Interviewer: The target is a DUF4430 domain-containing protein from Pontibacter: MNKSKSIILALTLAVTALFSFKQYEQAASKETMTVIVSNRGGNMLVNISIAGDSSSFIQKRVKAENEHDYSGALQIIKAHQDKGWQIKNSSYTTSIEPDSDQDYYLYFLLEK

The starting nanobody, numbered sequentially like the target: QVQLQESGGGLVQAGGSLRLSCAVSGSVSRIILMGWYRQAPGKQREFVASIFFDGGQLYRDSVKGRFTISRDNAKNTVYLQMNSLKPEDTAVYYCNALIRLSKSSDEEYKYWGQGTQVTVSS

The two are predicted to dock like this:
């Protein structure tokens, strides 16, 4: 085995060990957050709750340039990801009512 | 005035089943999301399951495959079918909902029920 192959093998084993240790730490520190983005014609509300804190419910209004501009809402989610929250699951739905409101809802389940 | 009322809790042996119900009373425009949370003595409240008005569902991993959430939009009621119950499922189970009260407003409100006790004996 030449020096290059030995070095690559050693780096691979080290990265694998570090990755396994990181996954163990994440599994040991679990808390759940729900984020619901309600979009009514570009009028966006971000509803945030942490399951373990009954007083944690926060609703934020987000300015959007149009009904397709989710950038402000996604920045709120990104800020939580930067603090260690990970998106575990997501879903979306829409309400289609004749002659009136078309509402869009995004649901994110985050864990930390 | 909107109210959430849970029912269906009780005492059951491990491996058994219970079905929880939560009915929403009062005038509402849309019940966006309904869900179940639980709190065991001395522990923080934790998420169990949720369901959108169109049927989209999310579950806590530890209950996946054992619990099923469903909803009857005509009755404004959500159900939690709990099978293969374990002692660690013992808790007060709370219903909650995110609700829009009026079509003329974009305001949304979170409501909680009073809770129903589930006790699973070994």
């Amino acid at each position: 085995m030449n020096k290059s192959k030995s070095i690559i093998l050693a780096l691979t084993l080290a990265v694998t060990a570090l990755f396994s240790f990181k996954q163990y730490e994440q599994a040991a520190s679990k808390e759940t957050m729900t984020v619901i983005v309600s979009n009514r014609g570009g009028n966006m509300l971000v509803n945030i709750s942490i399951a373990g804190d009954s007083s944690s419910f926060i609703q934020k209004r987000v300015k959007a340039e149009n009904e397709h501009d989710y950038s402000g809402a996604l920045q709120i989610i990104k800020a939580h990801q930067d603090k260690g929250w990970q998106i575990k699951n997501s879903s979306y739905t829409t309400s289609i009512e004749p002659d009136s409101d078309q509402d869009y809802y995004l649901y994110f389940l985050l864990e930390k | 005035q909107v109210q959430l009322q849970e029912s269906g809790g009780g005492l059951v042996q491990a491996g058994g089943s219970l079905r929880l119900s939560c009915a929403v009373s009062g005038s509402v425009s849309r019940i966006i999301l309904m869900g179940w949370y639980r709190q065991a003595p001395g522990k923080q409240r934790e998420f169990v399951a949720s369901i959108f008005f169109d049927g989209g569902q999310l579950y806590r991993d530890s209950v996946k495959g054992r619990f099923t959430i469903s909803r009857d939009n005509a009755k404004n009621t959500v159900y939690l079918q709990m099978n293969s119950l374990k002692p660690e499922d013992t808790a007060v189970y709370y219903c909650n909902a995110l609700i829009r009260l009026s079509k003329s407003s974009d305001e949304e409100y979170k409501y909680w029920g009073q809770g129903t006790q589930v006790t699973v004996s070994s």

Designer: All structures and binding effects here are predictions, and none has been measured.

Interviewer: The first trial is I32T+F52Y. The binder's Ile32, in CDR1, rests against the target's Tyr105, and Phe52, in CDR2, against Thr93 and Tyr107. Should this be considered a gain-of-binding variant?

Designer: No, predicted binding falls sharply, and no reliable bound arrangement emerges. Both mutations add a hydroxyl to a nonpolar contact, which may be costly, but either could be responsible.

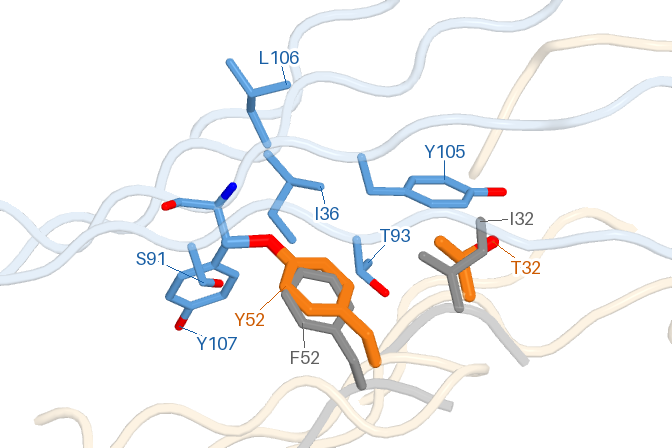
I32T+F52Y near the target's Thr93, Tyr105 and Tyr107, with old side chains gray, new ones orange and target residues blue. Each close-up shows one of several predicted models, with close polar atoms joined by dashes; a bond that most other predictions lack is treated as absent in the text.

Interviewer: Leu33 lies against the target's Ile36 and Tyr107, while Glu107, in CDR3, grazes its Arg61. Would L33F+E107N hurt how the binder sticks?

Designer: No, likely no real effect. Phe33 keeps both partners, suggesting room for a ring, and Asn107 hydrogen-bonds to Arg61. The parent sequence stays.

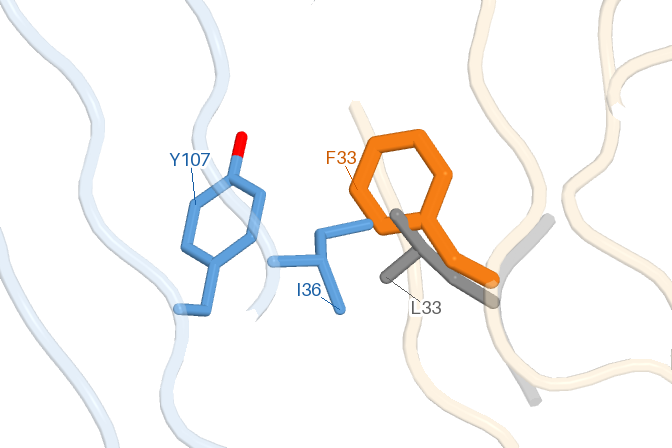
L33F beside the target's Ile36 and Tyr107.

Interviewer: I32V+L98V shortens Ile32, on the target's Tyr105, and CDR3's Leu98, on its Ile36 and Asn47. In what direction, if any, would binding move?

Designer: Steeply downward, by prediction, with no dependable placement on the target. Valine may be too short at one or both sites.

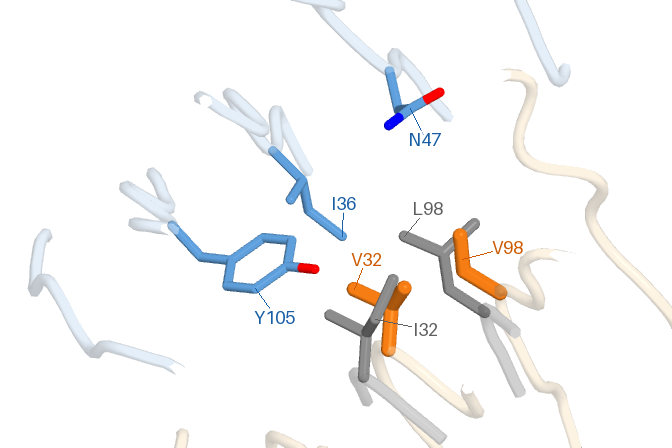
I32V+L98V with the target's Ile36, Asn47 and Tyr105.

Interviewer: Does F52I, replacing the ring that meets the target's Thr93 and Tyr107, count as a gain?

Designer: Yes, it is predicted to gain binding, and it becomes the parent sequence. Ile52 contacts Thr93 and Tyr105, though the binder's Asp54 loses its hydrogen bond to Thr93. A smaller hydrophobic side chain may fit more easily beside the tyrosines.

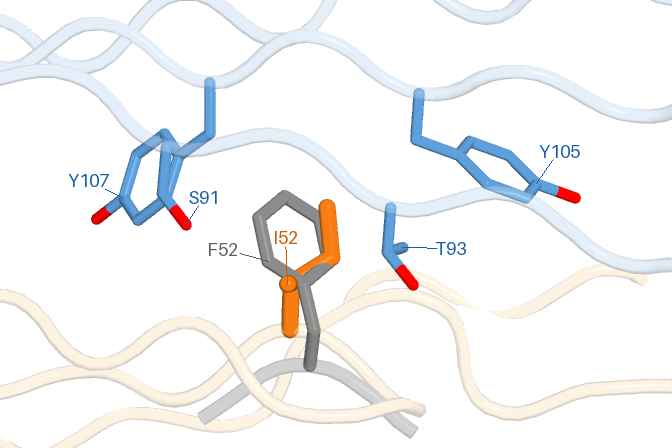
F52I among the target's Thr93, Tyr105 and Tyr107.

Interviewer: CDR3's Arg100 forms a salt bridge with the target's Asp103 but sits near its positively charged Arg40. Would R100Q hurt?

Designer: Probably not; predicted binding holds level, so the parent sequence stands. Gln100 hydrogen-bonds to Arg40. Relief from repulsion may offset losing the salt bridge and two nearby backbone hydrogen bonds.

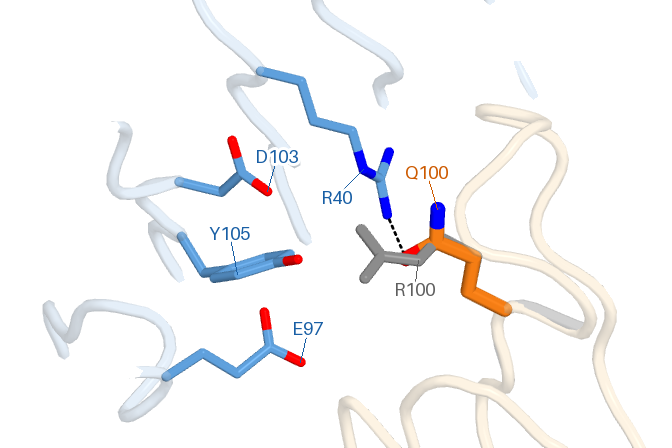
R100Q near the target's Arg40 and Asp103.

Interviewer: In CDR2, Gly56 skims the target's Ser91, and Leu58 lies over Asn89, Tyr107 and Leu109. Which way would G56N+L58N move binding?

Designer: Strongly upward in the prediction, and both mutations join F52I in the parent sequence. Asn58 hydrogen-bonds to Asn89 and still meets Tyr107, while Asn56 only brushes Asn89 and Ser91. Elsewhere, Ile32 reaches the target's Ile36, framework Gln44 meets its Gly52 and Asp53, and Ile52 loses Thr93 and Tyr105. Polar side chains may suit this Asn/Ser patch, but neither mutation can take sole credit.

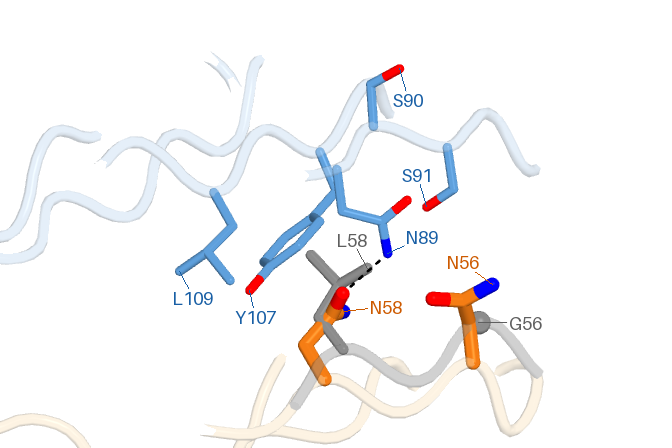
G56N+L58N by the target's Asn89, Ser91 and Tyr107.

Interviewer: CDR1's Arg30 hydrogen-bonds to the target's Ser95 and Tyr105 and pairs with Glu97 and Asp103. Glu107 has no lasting partner. Is R30K+E107N a gain-of-binding variant?

Designer: No, it is predicted to be neutral and isn't kept. Lys30 still touches Ser95 and Tyr105 but lacks both salt bridges. New contacts may compensate, including Asn107's hydrogen bond to the target's Arg61 and Arg100's to Tyr105.

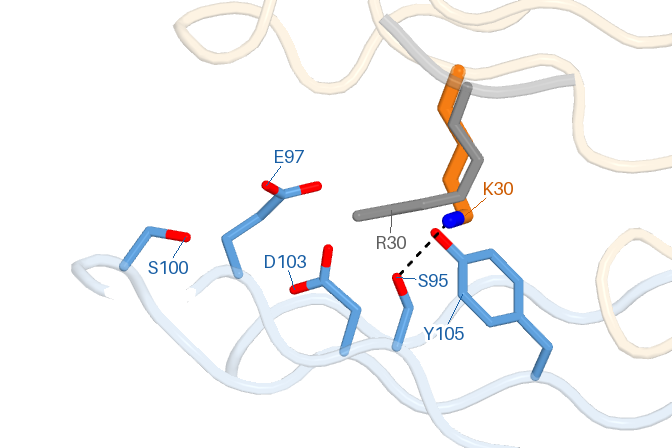
R30K near the target's Ser95, Glu97, Asp103 and Tyr105.

Interviewer: In CDR2, Ser50 hydrogen-bonds to the target's Tyr107, and Phe53 covers Thr93, Thr94, Ser95 and Tyr105. Would S50T+F53D weaken the hold?

Designer: Yes, it's predicted to hurt badly. Thr50 keeps the hydrogen bond, but Asp53 finds no stable contact. Swapping a broad ring for a small charged group is the likelier cause, though this pair cannot establish that.

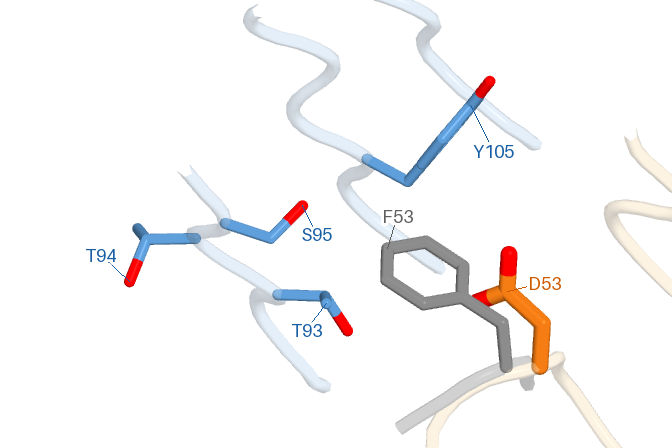
F53D opposite the target's Thr93, Thr94, Ser95 and Tyr105.

Interviewer: Ile32 now touches the target's Ile36 and Tyr105. Where would I32L take binding?

Designer: Far downward, the prediction says. Leu32 keeps both partners, and although the binder's Arg30 no longer rests on Tyr105, the contacts hardly explain such a drop. Isoleucine's branching next to the backbone, together with its length, may matter for the loop's shape.

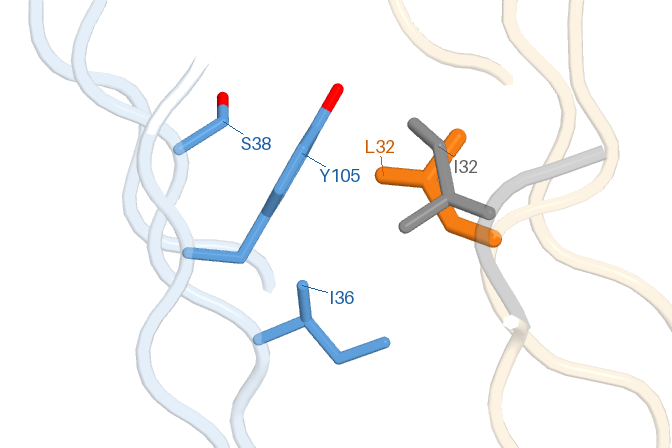
I32L with the target's Ile36, Ser38 and Tyr105.

Interviewer: CDR2's Tyr59 just reaches the target's Leu109, and Leu98 sits on Ile36 and Asn47. Should Y59I+L98Y be considered a gain?

Designer: No, it shows a large predicted loss. Ile59 makes no consistent contact, while Tyr98 keeps both partners and adds the target's Phe57. The ring may crowd the site, or Ile59 may disturb the binder's fold; the contacts don't settle it.

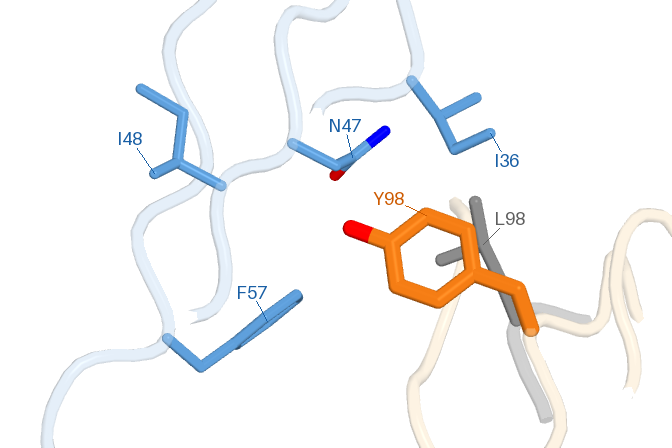
L98Y against the target's Ile36, Asn47 and Phe57.

Interviewer: In CDR3, Lys103 has a salt bridge to the target's Asp99 and a backbone hydrogen bond to Arg40, which Ser104 grazes. Would K103N+S104L do harm?

Designer: No, little change is expected, and the parent sequence remains. Asn103 keeps the backbone bond and trades the salt bridge for hydrogen bonds to Arg40 and Ser100, plausibly an even exchange. Leu104 stays peripheral.

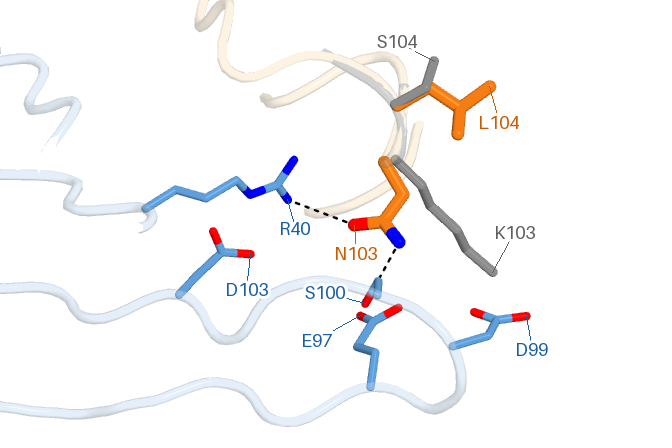
K103N+S104L near the target's Arg40, Asp99 and Ser100.

Interviewer: How would L33I, at the contact with the target's Ile36 and Tyr107, shift binding?

Designer: It stays put in the prediction, so Leu33 remains. Ile33 meets the same two residues. With phenylalanine also tolerated in a pair, this site seems to accept several hydrophobic shapes.

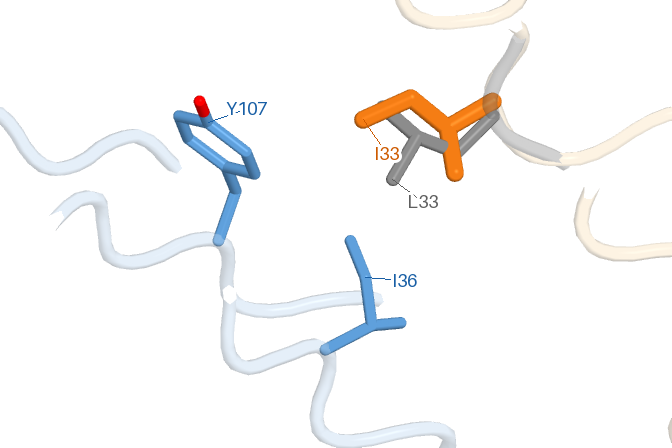
L33I beside the target's Ile36 and Tyr107.

Interviewer: CDR2's Asp54 again hydrogen-bonds to the target's Thr93 in this parent sequence, and Glu107 is unengaged. Is D54G+E107F a gain?

Designer: No, computed binding is neutral, and neither mutation is carried forward. Gly54 scarcely touches Thr93, but Phe53's backbone now bonds to it, perhaps substituting. Phe107 only skims the target's Leu45, Gln59 and Arg61.

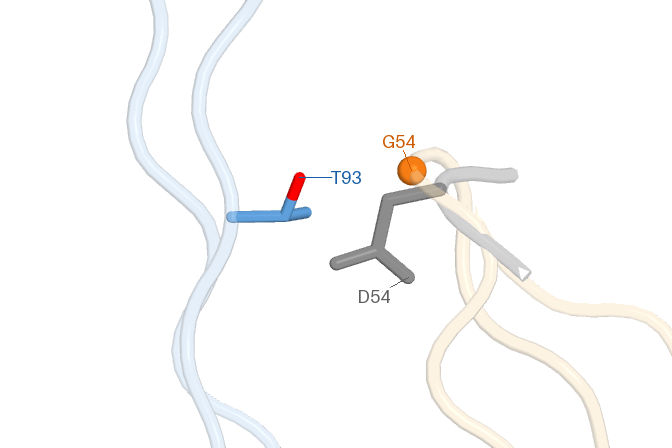
D54G next to the target's Thr93.

Interviewer: CDR3's Ser105 bonds to the target's Arg40 through its backbone. Would S105T hurt?

Designer: No real effect is predicted, so serine stays. Thr105 makes the same bond, as you'd expect when the side chain isn't supplying it.

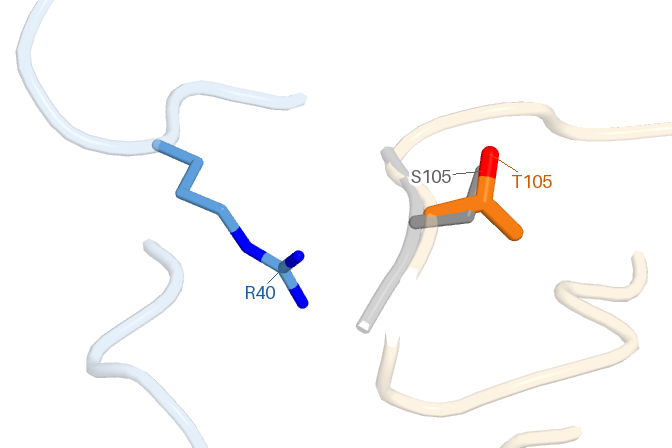
S105T next to the target's Arg40.

Interviewer: In what direction would Y59M move binding, given Tyr59's glancing contact with the target's Leu109?

Designer: Neither way, by prediction, and it isn't adopted. Met59 is just as marginal, so the ring appears dispensable for binding.

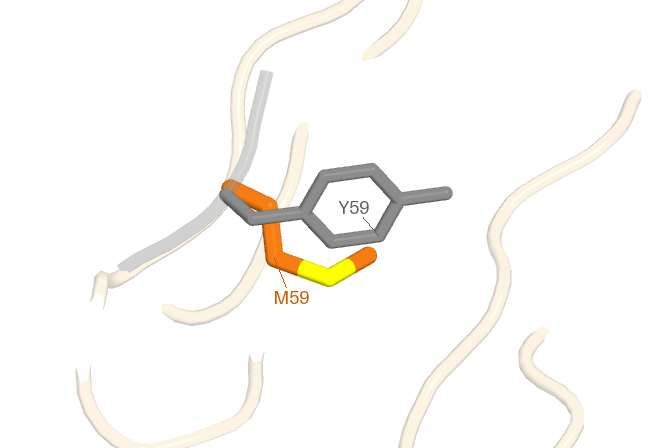
Y59M, with no target residue close enough to be drawn.

Interviewer: F53S changes only the ring spanning the target's Thr93, Thr94, Ser95 and Tyr105. Is that a gain-of-binding variant?

Designer: No, it is predicted to lose binding. Ser53 merely brushes Thr94, Ile96 and Tyr105. As with aspartate, a small polar side chain apparently cannot replace the ring's coverage.

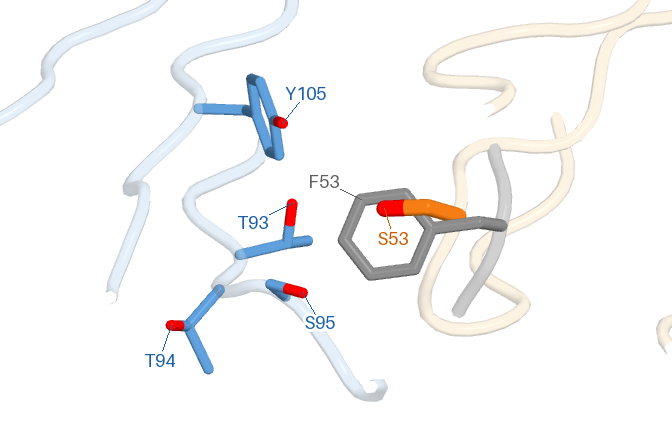
F53S opposite the target's Thr93, Thr94, Ser95 and Tyr105.

Interviewer: Would L98E, where leucine meets the target's Ile36 and Asn47, hurt?

Designer: Yes, weaker binding is predicted. Glu98 hydrogen-bonds to Asn47 but gives up Ile36, and one bond probably cannot repay lost nonpolar contact and a partly buried charge. The variants with valine and tyrosine here also lost, though each carried another mutation.

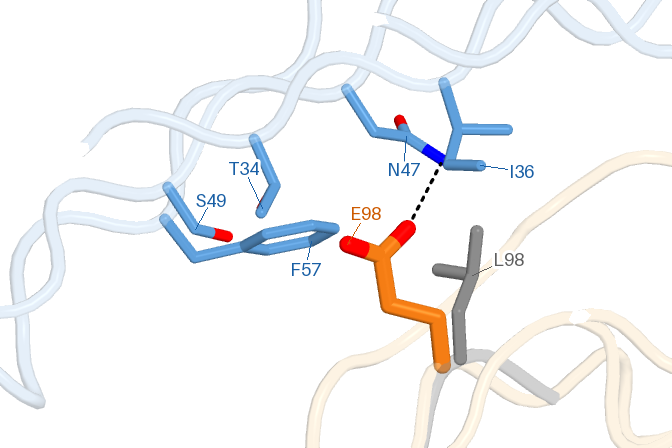
L98E near the target's Ile36 and Asn47.

Interviewer: Which design comes out best overall?

Designer: F52I+G56N+L58N, with far better predicted binding than the start and a confidently modelled interface: QVQLQESGGGLVQAGGSLRLSCAVSGSVSRIILMGWYRQAPGKQREFVASIIFDGNQNYRDSVKGRFTISRDNAKNTVYLQMNSLKPEDTAVYYCNALIRLSKSSDEEYKYWGQGTQVTVSS

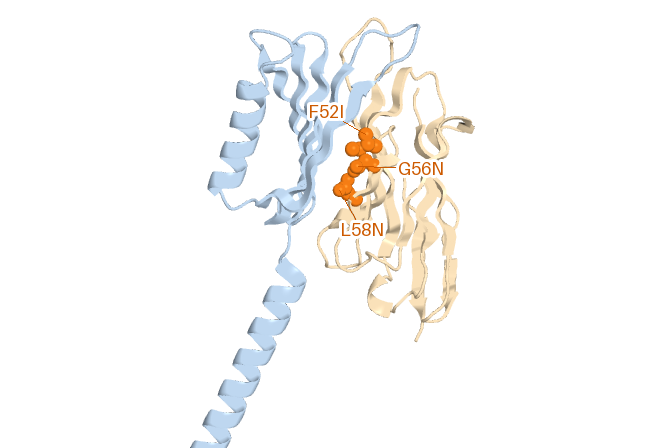
The final complex, target pale blue and binder pale orange, with F52I, G56N and L58N as orange spheres.

Interviewer: What does this target want from a binder?

Designer: The predictions favor well-fitted hydrophobic side chains over the target's strands, around Ile36, Thr93, Tyr105 and Tyr107. On the binder, that means isoleucine at 32, phenylalanine at 53 and leucine at 98, with isoleucine preferred to phenylalanine at 52 and more freedom of shape at 33. They also favor asparagines together at 56 and 58, by the target's Asn89 and Ser91.

Around that core, the binder's Glu108 hydrogen-bonds to Ser38 and Asn47, Lys110 to Ser49, and framework Tyr37, Gln44, Arg45 and Phe47 add contacts, though none of these was varied. Binder positions 30, 54, 59, 100, 103 to 105 and 107 tolerate some substitutions without predicted gain.

The predictions argue against even conservative changes at 32, small polar residues at 53, and a negative charge at 98. An extra hydrogen bond or salt bridge is not enough reason to expect a better binder.